Antibody Fv variants against a Flavobacteriaceae Roadblock/LC7 domain-containing protein

The target was a Roadblock/LC7 domain-containing protein from Flavobacteriaceae.

Target sequence: MPKPIDLDALIEDIDVECGFIFDSDGVLEESMYLDLSENFAAMSSMITTMCREIAEDFELGEIDNIILNAQSGLFVVKKVEEDRYLGVVTYDSSKLALIHRRLQSLFQETEA

Starting Fv, numbered sequentially along each chain: VH: QITLKESGPTLVKPTQTLTLTCTFSGFSLNFLVTEDSWIRQPPGKALEWLASIFYNDTKAYNPSLKSRLTVTKDTSKNQVVLTMTNMDPVDTATYYCARLDLYGNYYWGQGTLVTVSS VL: DIQMTQSPSSLSTSVGDRVTITCRASQDVIIFVAWYQQKPGKAPKLLIYDASKLQSGVASRFSGSGSGTDFTFTISSLQPEDVATYFCQQDKSKSLTFGQGTKLEIK

Folding the sequences together gives this model.
């Protein structure tokens, strides 16, 4: 059963500047605080597909997330469901470990 | 197994400069992205954060102590170094280093007691 | 800086009792509060992060809740090994701050 995502609350809870939800075909589901979000959904789906193919070739298993660590910020893609991805952007790349931890905890319902 | 160990002098005189080293043992790919912190605890008192250094060499300092603190990292030695100038008896405390890694694992050293007295 | 005010400063209760400790932030910290246990002569041990998430390997009798400025840490059924000092901590900002601690004893 797919979980509803409150994107506004999620962006606040992981302390990022913007976010959007898209599928593997690049179709935007929702965005918050992001202009040109349909373009970013399309580009992000192409990156996600290429990374999945690389992961299959190296036998790494299913993609959990993709992290683009740049000089002035981070772009993170998190797989949240089958064929459903969350993209987030922050302009403070030092927050990478915290953002990664927060994404893991928000999308893992049973950790023991 | 990952361990952190604080090392440095256990006794310093007032006005001297304290240098503490945190050495990380063990291997983990999770350590490509880290936040490393120095925290102290005076006997019987609360923890006080001193400084942090991030994987990208960003640094943060406790504002009340900033003029006295320098934190650096030596990745070739797997070490983080804290320097604290102009030590005073009120700085007597156990000094800890701690690391947050990419996957949310949080490690603390055992701590080292630094006594500041004449 | 964001101040963390913890209450009570000490607590004495019986094995099996429910223990509640609170922490108030001077500014909105959203959910970015952690709770630590510290026994004498030992380093702090992380129990709860992001207000309510249980750290791996920590017993399920420990829990946390809250958001914004008001946070609660709970031990559902106190065990003898839980005698320790407990601290809250915010990491909303890079300038980390800790509560003053709550000393928990068995009466």
């Amino acid at each position: 059963m797919p979980k509803p995502i409150d994107l506004d609350a999620l962006i606040e809870d992981i302390d990022v500047e913007c976010g959007f939800i898209f599928d593997s075909d690049g179709v935007l589901e929702e965005s918050m605080y992001l202009d040109l979000s349909e373009n970013f959904a399309a580009m992000s789906s192409m990156i996600t597909t290429m990374c999945r193919e690389i992961a299959e070739d190296f036998e790494l298993g299913e993609i959990d997330n993709i992290i683009l660590n740049a000089q002035s910020g981070l772009f993170v893609v998190k797989k949240v469901e089958e064929d459903r991805y969350l993209g987030v952007v922050t302009y403070d790349s030092s927050k990478l470990a915290l953002i990664h931890r927060r994404l893991q905890s928000l999308f893992q319902e049973t950790e023991a | 197994q990952i361990t952190l160990k604080e090392s440095g002098p256990t006794l310093v005189k007032p006005t001297q400069t304290l240098t503490l080293t945190c050495t990380f043992s063990g291997f983990s790919l999770n350590f490509l992205v880290t936040e490393d912190s120095w925290i102290r605890q005076p006997p019987g008192k609360a923890l006080e954060w001193l400084a942090s250094i991030f994987y990208n060499d960003t640094k943060a300092y406790n504002p009340s102590l900033k003029s006295r603190l320098t934190v650096t990292k030596d990745t070739s030695k797997n070490q983080v170094v804290l320097t604290m100038t102009n030590m005073d008896p009120v700085d007597t405390a156990t000094y800890y280093c701690a690391r947050l890694d990419l996957y949310g694992n949080y490690y603390w050293g055992q701590g080292t007691l630094v006594t500041v007295s004449s | 800086d964001i101040q963390m005010t913890q209450s009570p400063s000490s607590l004495s209760t019986s094995v099996g009792d429910r223990v509640t400790i609170t922490c108030r932030a001077s500014q909105d910290v959203i959910i970015f509060v952690a709770w630590y246990q510290q026994k004498p002569g030992k380093a702090p041990k992380l129990l709860i992060y992001d207000a309510s998430k249980l750290q791996s390997g920590v017993a399920s009798r420990f829990s946390g809740s809250g958001s914004g400025t008001d946070f609660t840490f709970t031990i559902s059924s106190l065990q003898p090994e839980d005698v320790a000092t407990y601290f809250c901590q915010q990491d909303k900002s890079k300038s980390l701050t800790f509560g003053q601690g709550t000393k928990l004893e068995i009466k």

All structures and binding outcomes described here came from computational prediction, and none was measured.

Variant 1, VH N56Q + VL I30Y, was predicted to impair binding relative to the starting Fv, which served as the first template. The changes lengthened an amide in CDR-H2 and put an aromatic ring in CDR-L1. Neither Fv could be placed reliably on the target, so contacts could not explain the difference.

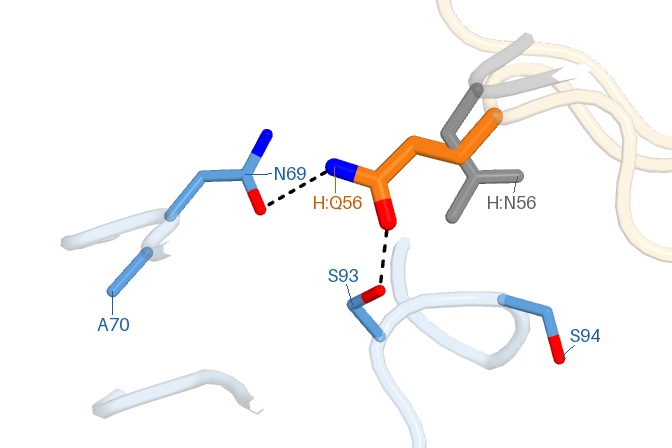
VH N56Q is shown with target N69, A70, S93 and S94, with the old side chain in gray, the new one in orange and target residues in blue. In every panel, a dashed line is a polar contact in that particular model; the text counts only contacts that most of the models share.

Variant 2, VH N56R + VL F32N, underperformed the template in silico. CDR-H2 gained a long, positively charged side chain, while CDR-L1 exchanged a ring for a small amide. The binding mode remained uncertain, and neither change was kept.

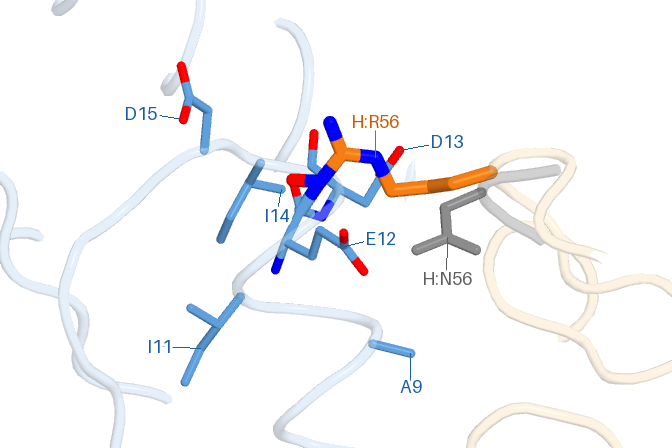
VH N56R is shown with target A9, I11, E12, D13, I14 and D15, with the old binder laid onto the new pose.

For variant 3, VH L102V + VH G104D, predicted affinity was lower. Both changes lay in CDR-H3, shortening a hydrophobic side chain and replacing a flexible glycine with an acid. There was no dependable model of the complex from which to read a cause.

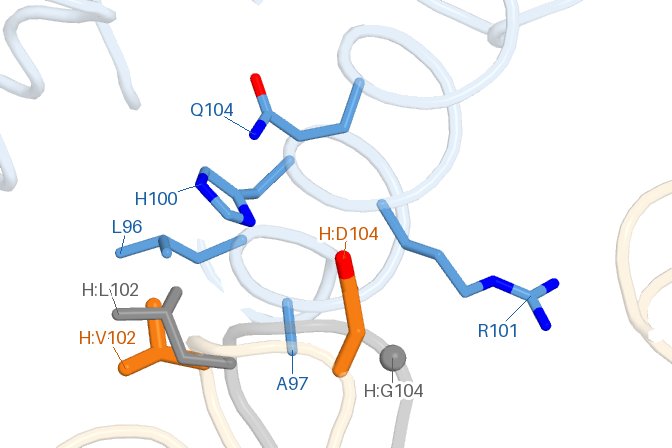
VH L102V + VH G104D is shown with target L96, A97, H100, R101 and Q104.

Variant 4, VH N56H + VL D50Y, was predicted to weaken binding. It placed an imidazole in CDR-H2 and traded a negative charge in CDR-L2 for a phenol ring. The Fv again lacked a well-defined position on the target, and the template stood.

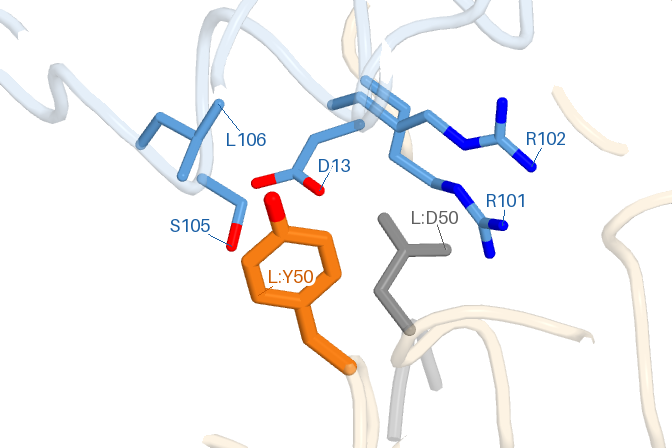
VL D50Y is shown with target D13, R101, R102, S105 and L106.

In variant 5, VH E35W + VH F54Y + VL I31N, the predicted effect was negative. An acid in CDR-H1 became a bulky aromatic, a ring in CDR-H2 gained a hydroxyl, and CDR-L1 became more polar. No trustworthy contacts could be assigned before or after.

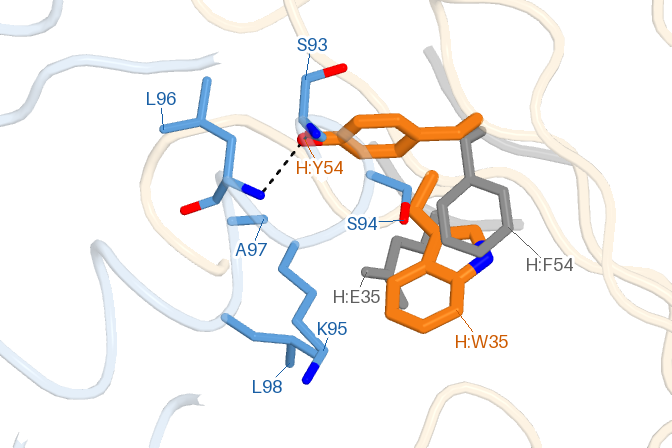
VH E35W + VH F54Y is shown with target S93, S94, K95, L96, A97 and L98.

Variant 6, VH V33L + VH E35I, had lower predicted affinity than the template. CDR-H1 lost a charge and gained aliphatic bulk, but the added hydrophobicity did not produce a clear binding mode. Both changes were dropped.

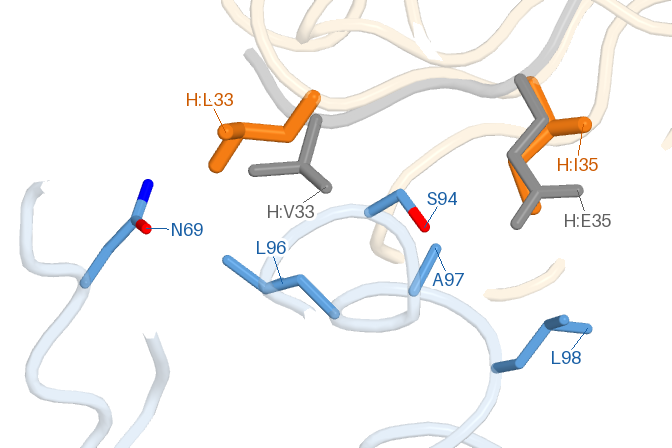
VH V33L + VH E35I is shown with target N69, S94, L96, A97 and L98.

Variant 7, VH D101W + VL D50Y, was predicted to impair binding. Aspartates in CDR-H3 and CDR-L2 gave way to large aromatics. Such residues are common in antibody binding sites, yet here the placement stayed too uncertain to interpret.

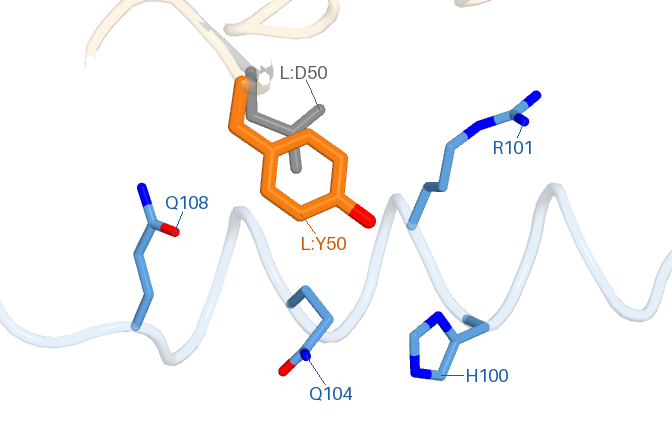
VL D50Y is shown with target H100, R101, Q104 and Q108, with the old binder superimposed on the new pose.

Variant 8, VH E35L + VL F32N + VL D91K, underperformed in silico. It removed an acid from CDR-H1 and a ring from CDR-L1, and reversed a charge in CDR-L3. This more positive Fv had no reliable contacts to explain the result, and the starting sequence remained the template.

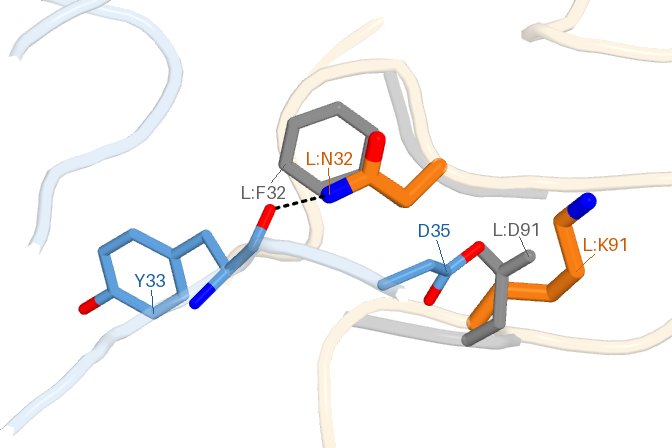
VL F32N + VL D91K is shown with target Y33 and D35, with the old binder laid onto the new pose.

Variant 9, VH L32I + VH E35Q + VH Y55W, was predicted to improve binding greatly. Unlike the template, it took up a credible position on the target, with VH W55 of CDR-H2 resting against target N69 and S93. VH I32 and Q35, both in CDR-H1, made no consistent contact with the target. The indole, broader than the tyrosine ring, may have provided a surface on which the complex could settle. However, the CDR-H1 changes could have acted indirectly through loop shape or charge, so the gain could not be assigned to one change. This variant became the template.

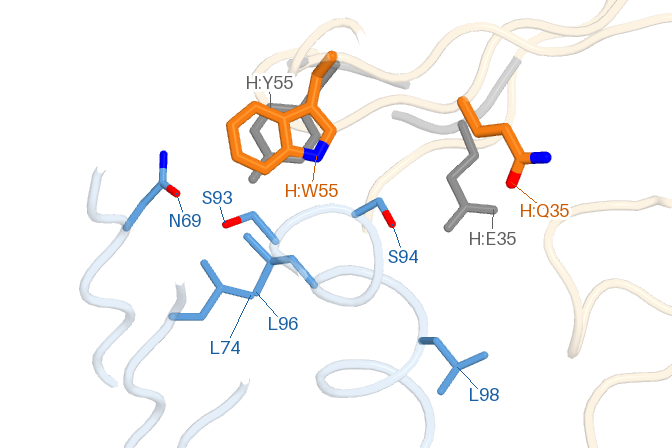
VH E35Q + VH Y55W is shown with target N69, L74, S93, S94, L96 and L98.

With variant 10, VH F31D + VH N56D, predicted affinity was higher. VH position 31 in CDR-H1 had no lasting target contact as either residue. In CDR-H2, VH N56 had only grazed target S93 and S94, whereas the aspartate sat against both and hydrogen-bonded to S93 and the backbone of S94. VH W55 also gained a hydrogen bond to the backbone of target S93. A carboxylate is a good acceptor for serine hydroxyls and backbone amides, which may have outweighed its closeness to the like charge of target D92. The changes were not tested separately, and both entered the template.

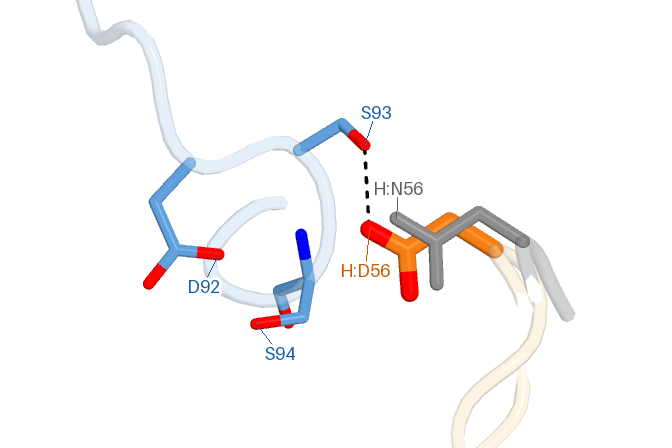
VH N56D is shown with target D92, S93 and S94.

Variant 11, VH L100E + VL F32L, was predicted to weaken binding sharply. VH L100 in CDR-H3 had been in marginal contact with target R101, and the glutamate formed a salt bridge to it. VL F32 in CDR-L1 had lain against target L98, R101 and R102, but the leucine reached only L98 and R102. VL Y49 picked up contact with target R101, while VH L102 lost target A97, VL I30 lost target R102, and VL D28 was no longer near the like-charged target D13. A flat ring may suit these arginines better than leucine does, or the new acid may have been costly to shield from water. Either way, an added salt bridge did not guarantee a better prediction, and the template was retained.

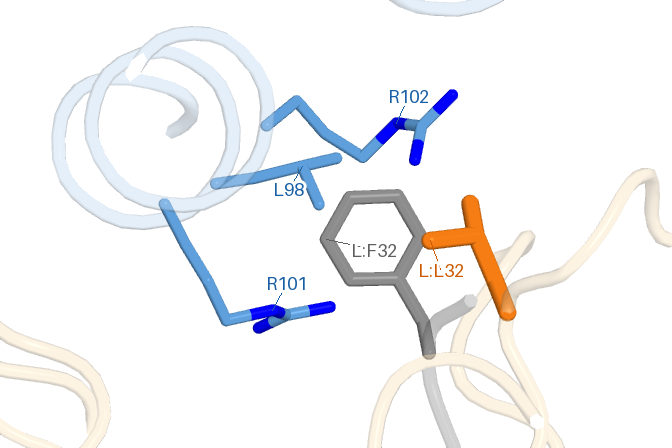
VL F32L is shown with target L98, R101 and R102.

Variant 12, VH L102M + VH Y103E, outperformed the template in silico. In CDR-H3, the methionine covered target L96, A97 and H100 as the leucine had, although the hydrogen bond from its backbone to H100 was lost. VH Y103 had leaned on target H100, and the glutamate hydrogen-bonded to it instead. Elsewhere, VL D50 stopped packing against target R101, though the pair was salt-bridged in the new model. Flexible methionine may have fitted the hydrophobic patch more easily, and a carboxylate is a plausible partner for histidine, but their separate contributions were unknown. Both were carried into the template.

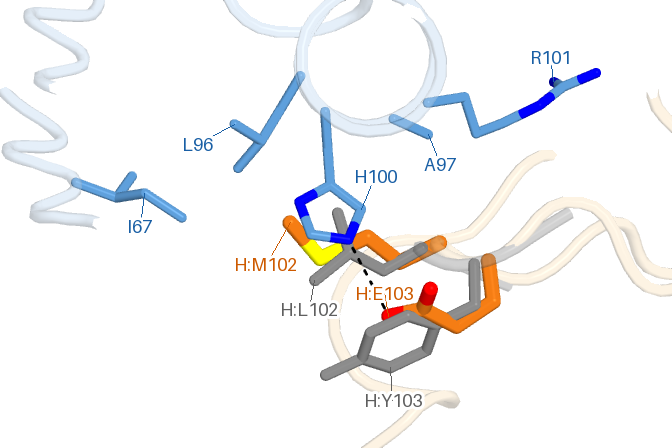
VH L102M + VH Y103E is shown with target I67, L96, A97, H100 and R101.

For variant 13, VH V33I + VH W55E, the predicted effect was strongly negative. VH V33 in CDR-H1 had contacted target L96, and isoleucine extended this to A97 and H100. VH W55 had covered target N69, S93 and L96 and hydrogen-bonded to the S93 backbone, whereas glutamate merely brushed L96 and A97. The Fv shifted: VH F54 moved from target S94 to A97, VH Q35 hydrogen-bonded to target R101, and VH L100 settled against that arginine. VH D56 moved away from target D92 and lost its hydrogen bond to target S93. Loss of the indole probably loosened the hold of CDR-H2, although a role for VH V33I was not excluded. Neither change was kept.

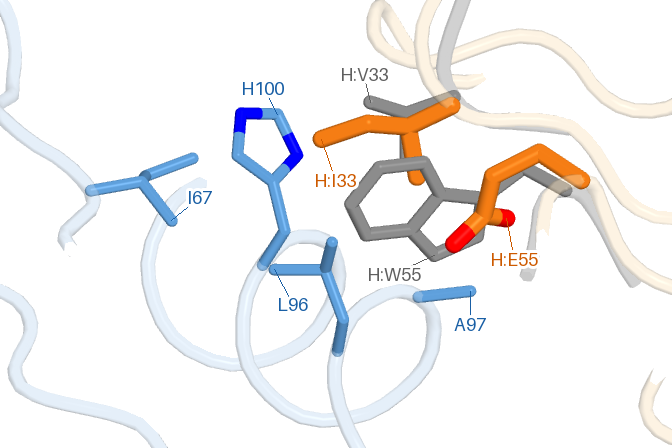
VH V33I + VH W55E is shown with target I67, L96, A97 and H100, with the old binder superimposed on the new pose.

Variant 14, VL I31N + VL K94E, had much lower predicted affinity. In the template, VL I31 of CDR-L1 only skimmed target R101, R102 and S105, while VL K94 of CDR-L3 formed a salt bridge with target D92 and a hydrogen bond to target S94. The variant could no longer be placed reliably and was set aside. The charge reversal would have put an acid beside target D92, which already had VH D56 nearby. Repulsion was therefore a plausible cause, though this change was not tested alone.

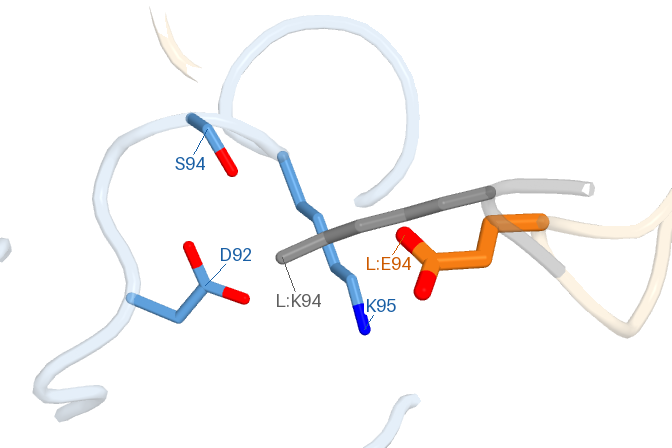
VL K94E is shown with target D92, S94 and K95.

Variant 15, VH W55N + VL F32L, was predicted to impair binding severely. It removed both the indole that lay on target N69, S93 and L96 and the phenyl ring that lay on target L98, R101 and R102. No clear binding mode survived, and the template stood. Together with variants 11 and 13, this suggested that broad aromatic surfaces mattered at these positions.

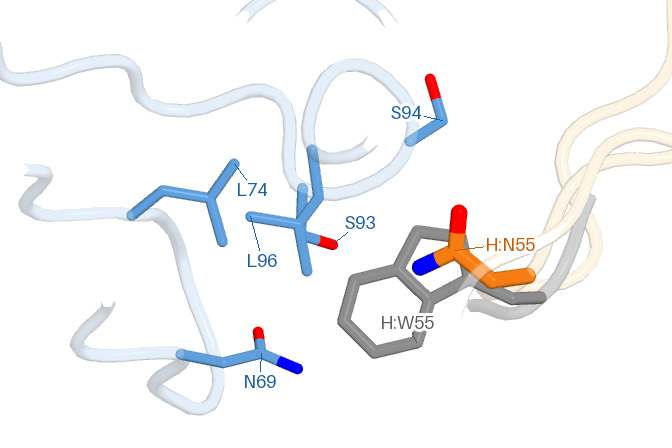
VH W55N is shown with target N69, L74, S93, S94 and L96.

Variant 16, VH F54T + VH W55D + VH L100E, underperformed by a wide margin in silico. In the template, VH F54 rested on target S94, VH W55 spanned target N69, S93 and L96, and VH L100 just reached target R101. The variant's placement was too doubtful to yield contacts. Replacing adjacent rings with small polar groups probably stripped CDR-H2 of much of its packing surface, while the share of VH L100E was unclear. The changes were discarded.

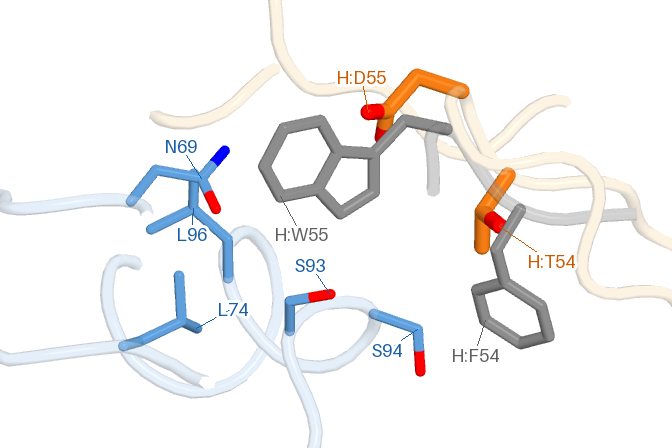
VH F54T + VH W55D is shown with target N69, L74, S93, S94 and L96.

Variant 17, VH D56L + VH L100D, was predicted to weaken binding greatly. The Fv lost its defined position on the target, and the template was kept. A leucine side chain could not have accepted hydrogen bonds from target S93 and the S94 backbone as aspartate could, which may explain part of the loss. VH L100 had lightly touched target R101, but an acid there again accompanied a poor prediction.

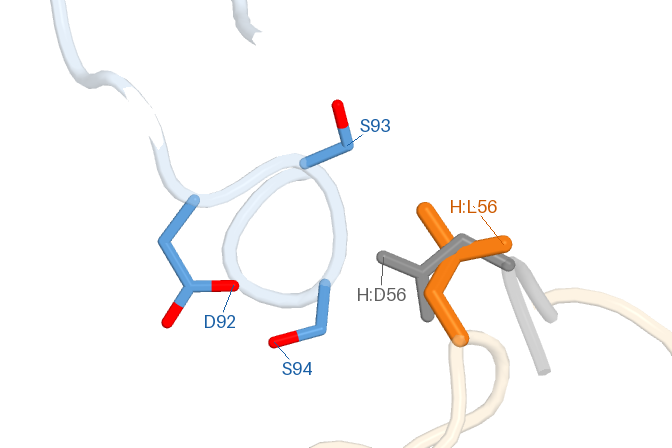
VH D56L is shown with target D92, S93 and S94.

The best design overall was variant 12, which carried VH F31D + L32I + E35Q + Y55W + N56D + L102M + Y103E and an unchanged VL. Its predicted affinity was far higher than that of the starting Fv, and its interface was modelled with moderate confidence.

Final Fv: VH: QITLKESGPTLVKPTQTLTLTCTFSGFSLNDIVTQDSWIRQPPGKALEWLASIFWDDTKAYNPSLKSRLTVTKDTSKNQVVLTMTNMDPVDTATYYCARLDMEGNYYWGQGTLVTVSS VL: DIQMTQSPSSLSTSVGDRVTITCRASQDVIIFVAWYQQKPGKAPKLLIYDASKLQSGVASRFSGSGSGTDFTFTISSLQPEDVATYFCQQDKSKSLTFGQGTKLEIK

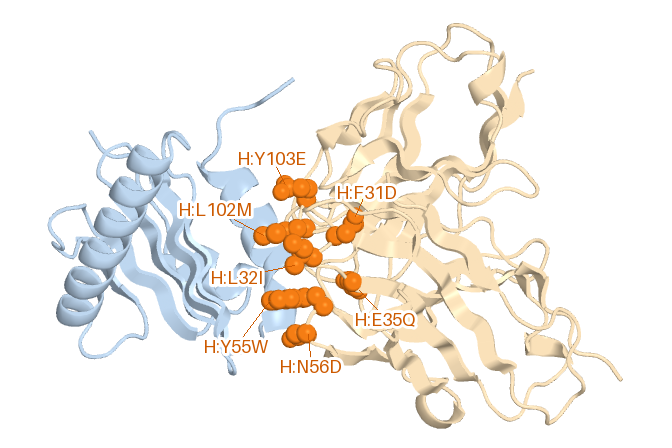
The whole final complex is shown with the target in pale blue, the binder in pale orange and the side chains that differ from the start as orange spheres.

Overall, the predictions favored a binder that followed the mostly helical target stretch from D92 to R102, although every preference was inferred from combined changes and modelled contacts. Around target N69, S93 and S94, they favored a large aromatic at VH 55 and a short hydrogen-bond acceptor, aspartate, at VH 56, with VH F54 and T58 resting on S94. Target D92 was matched by a positive side chain at VL 94. Target L96 and A97 suited hydrophobic partners, with VH V33 on the former and VH M102 across both, and target H100 suited an acceptor such as VH E103. Further along, the aromatic VL F32 covered target L98, R101 and R102, VL I30 met target D13 and R102, and the acids VL D50 and D91 paired with target R101.

The predictions disfavored variants with smaller polar or acidic residues at VH 55, leucine at VH 56 or VL 32, or a charge reversal at VL 94. They also disfavored every variant with an acid at VH 100, perhaps because target R101 was already well supplied with acidic partners.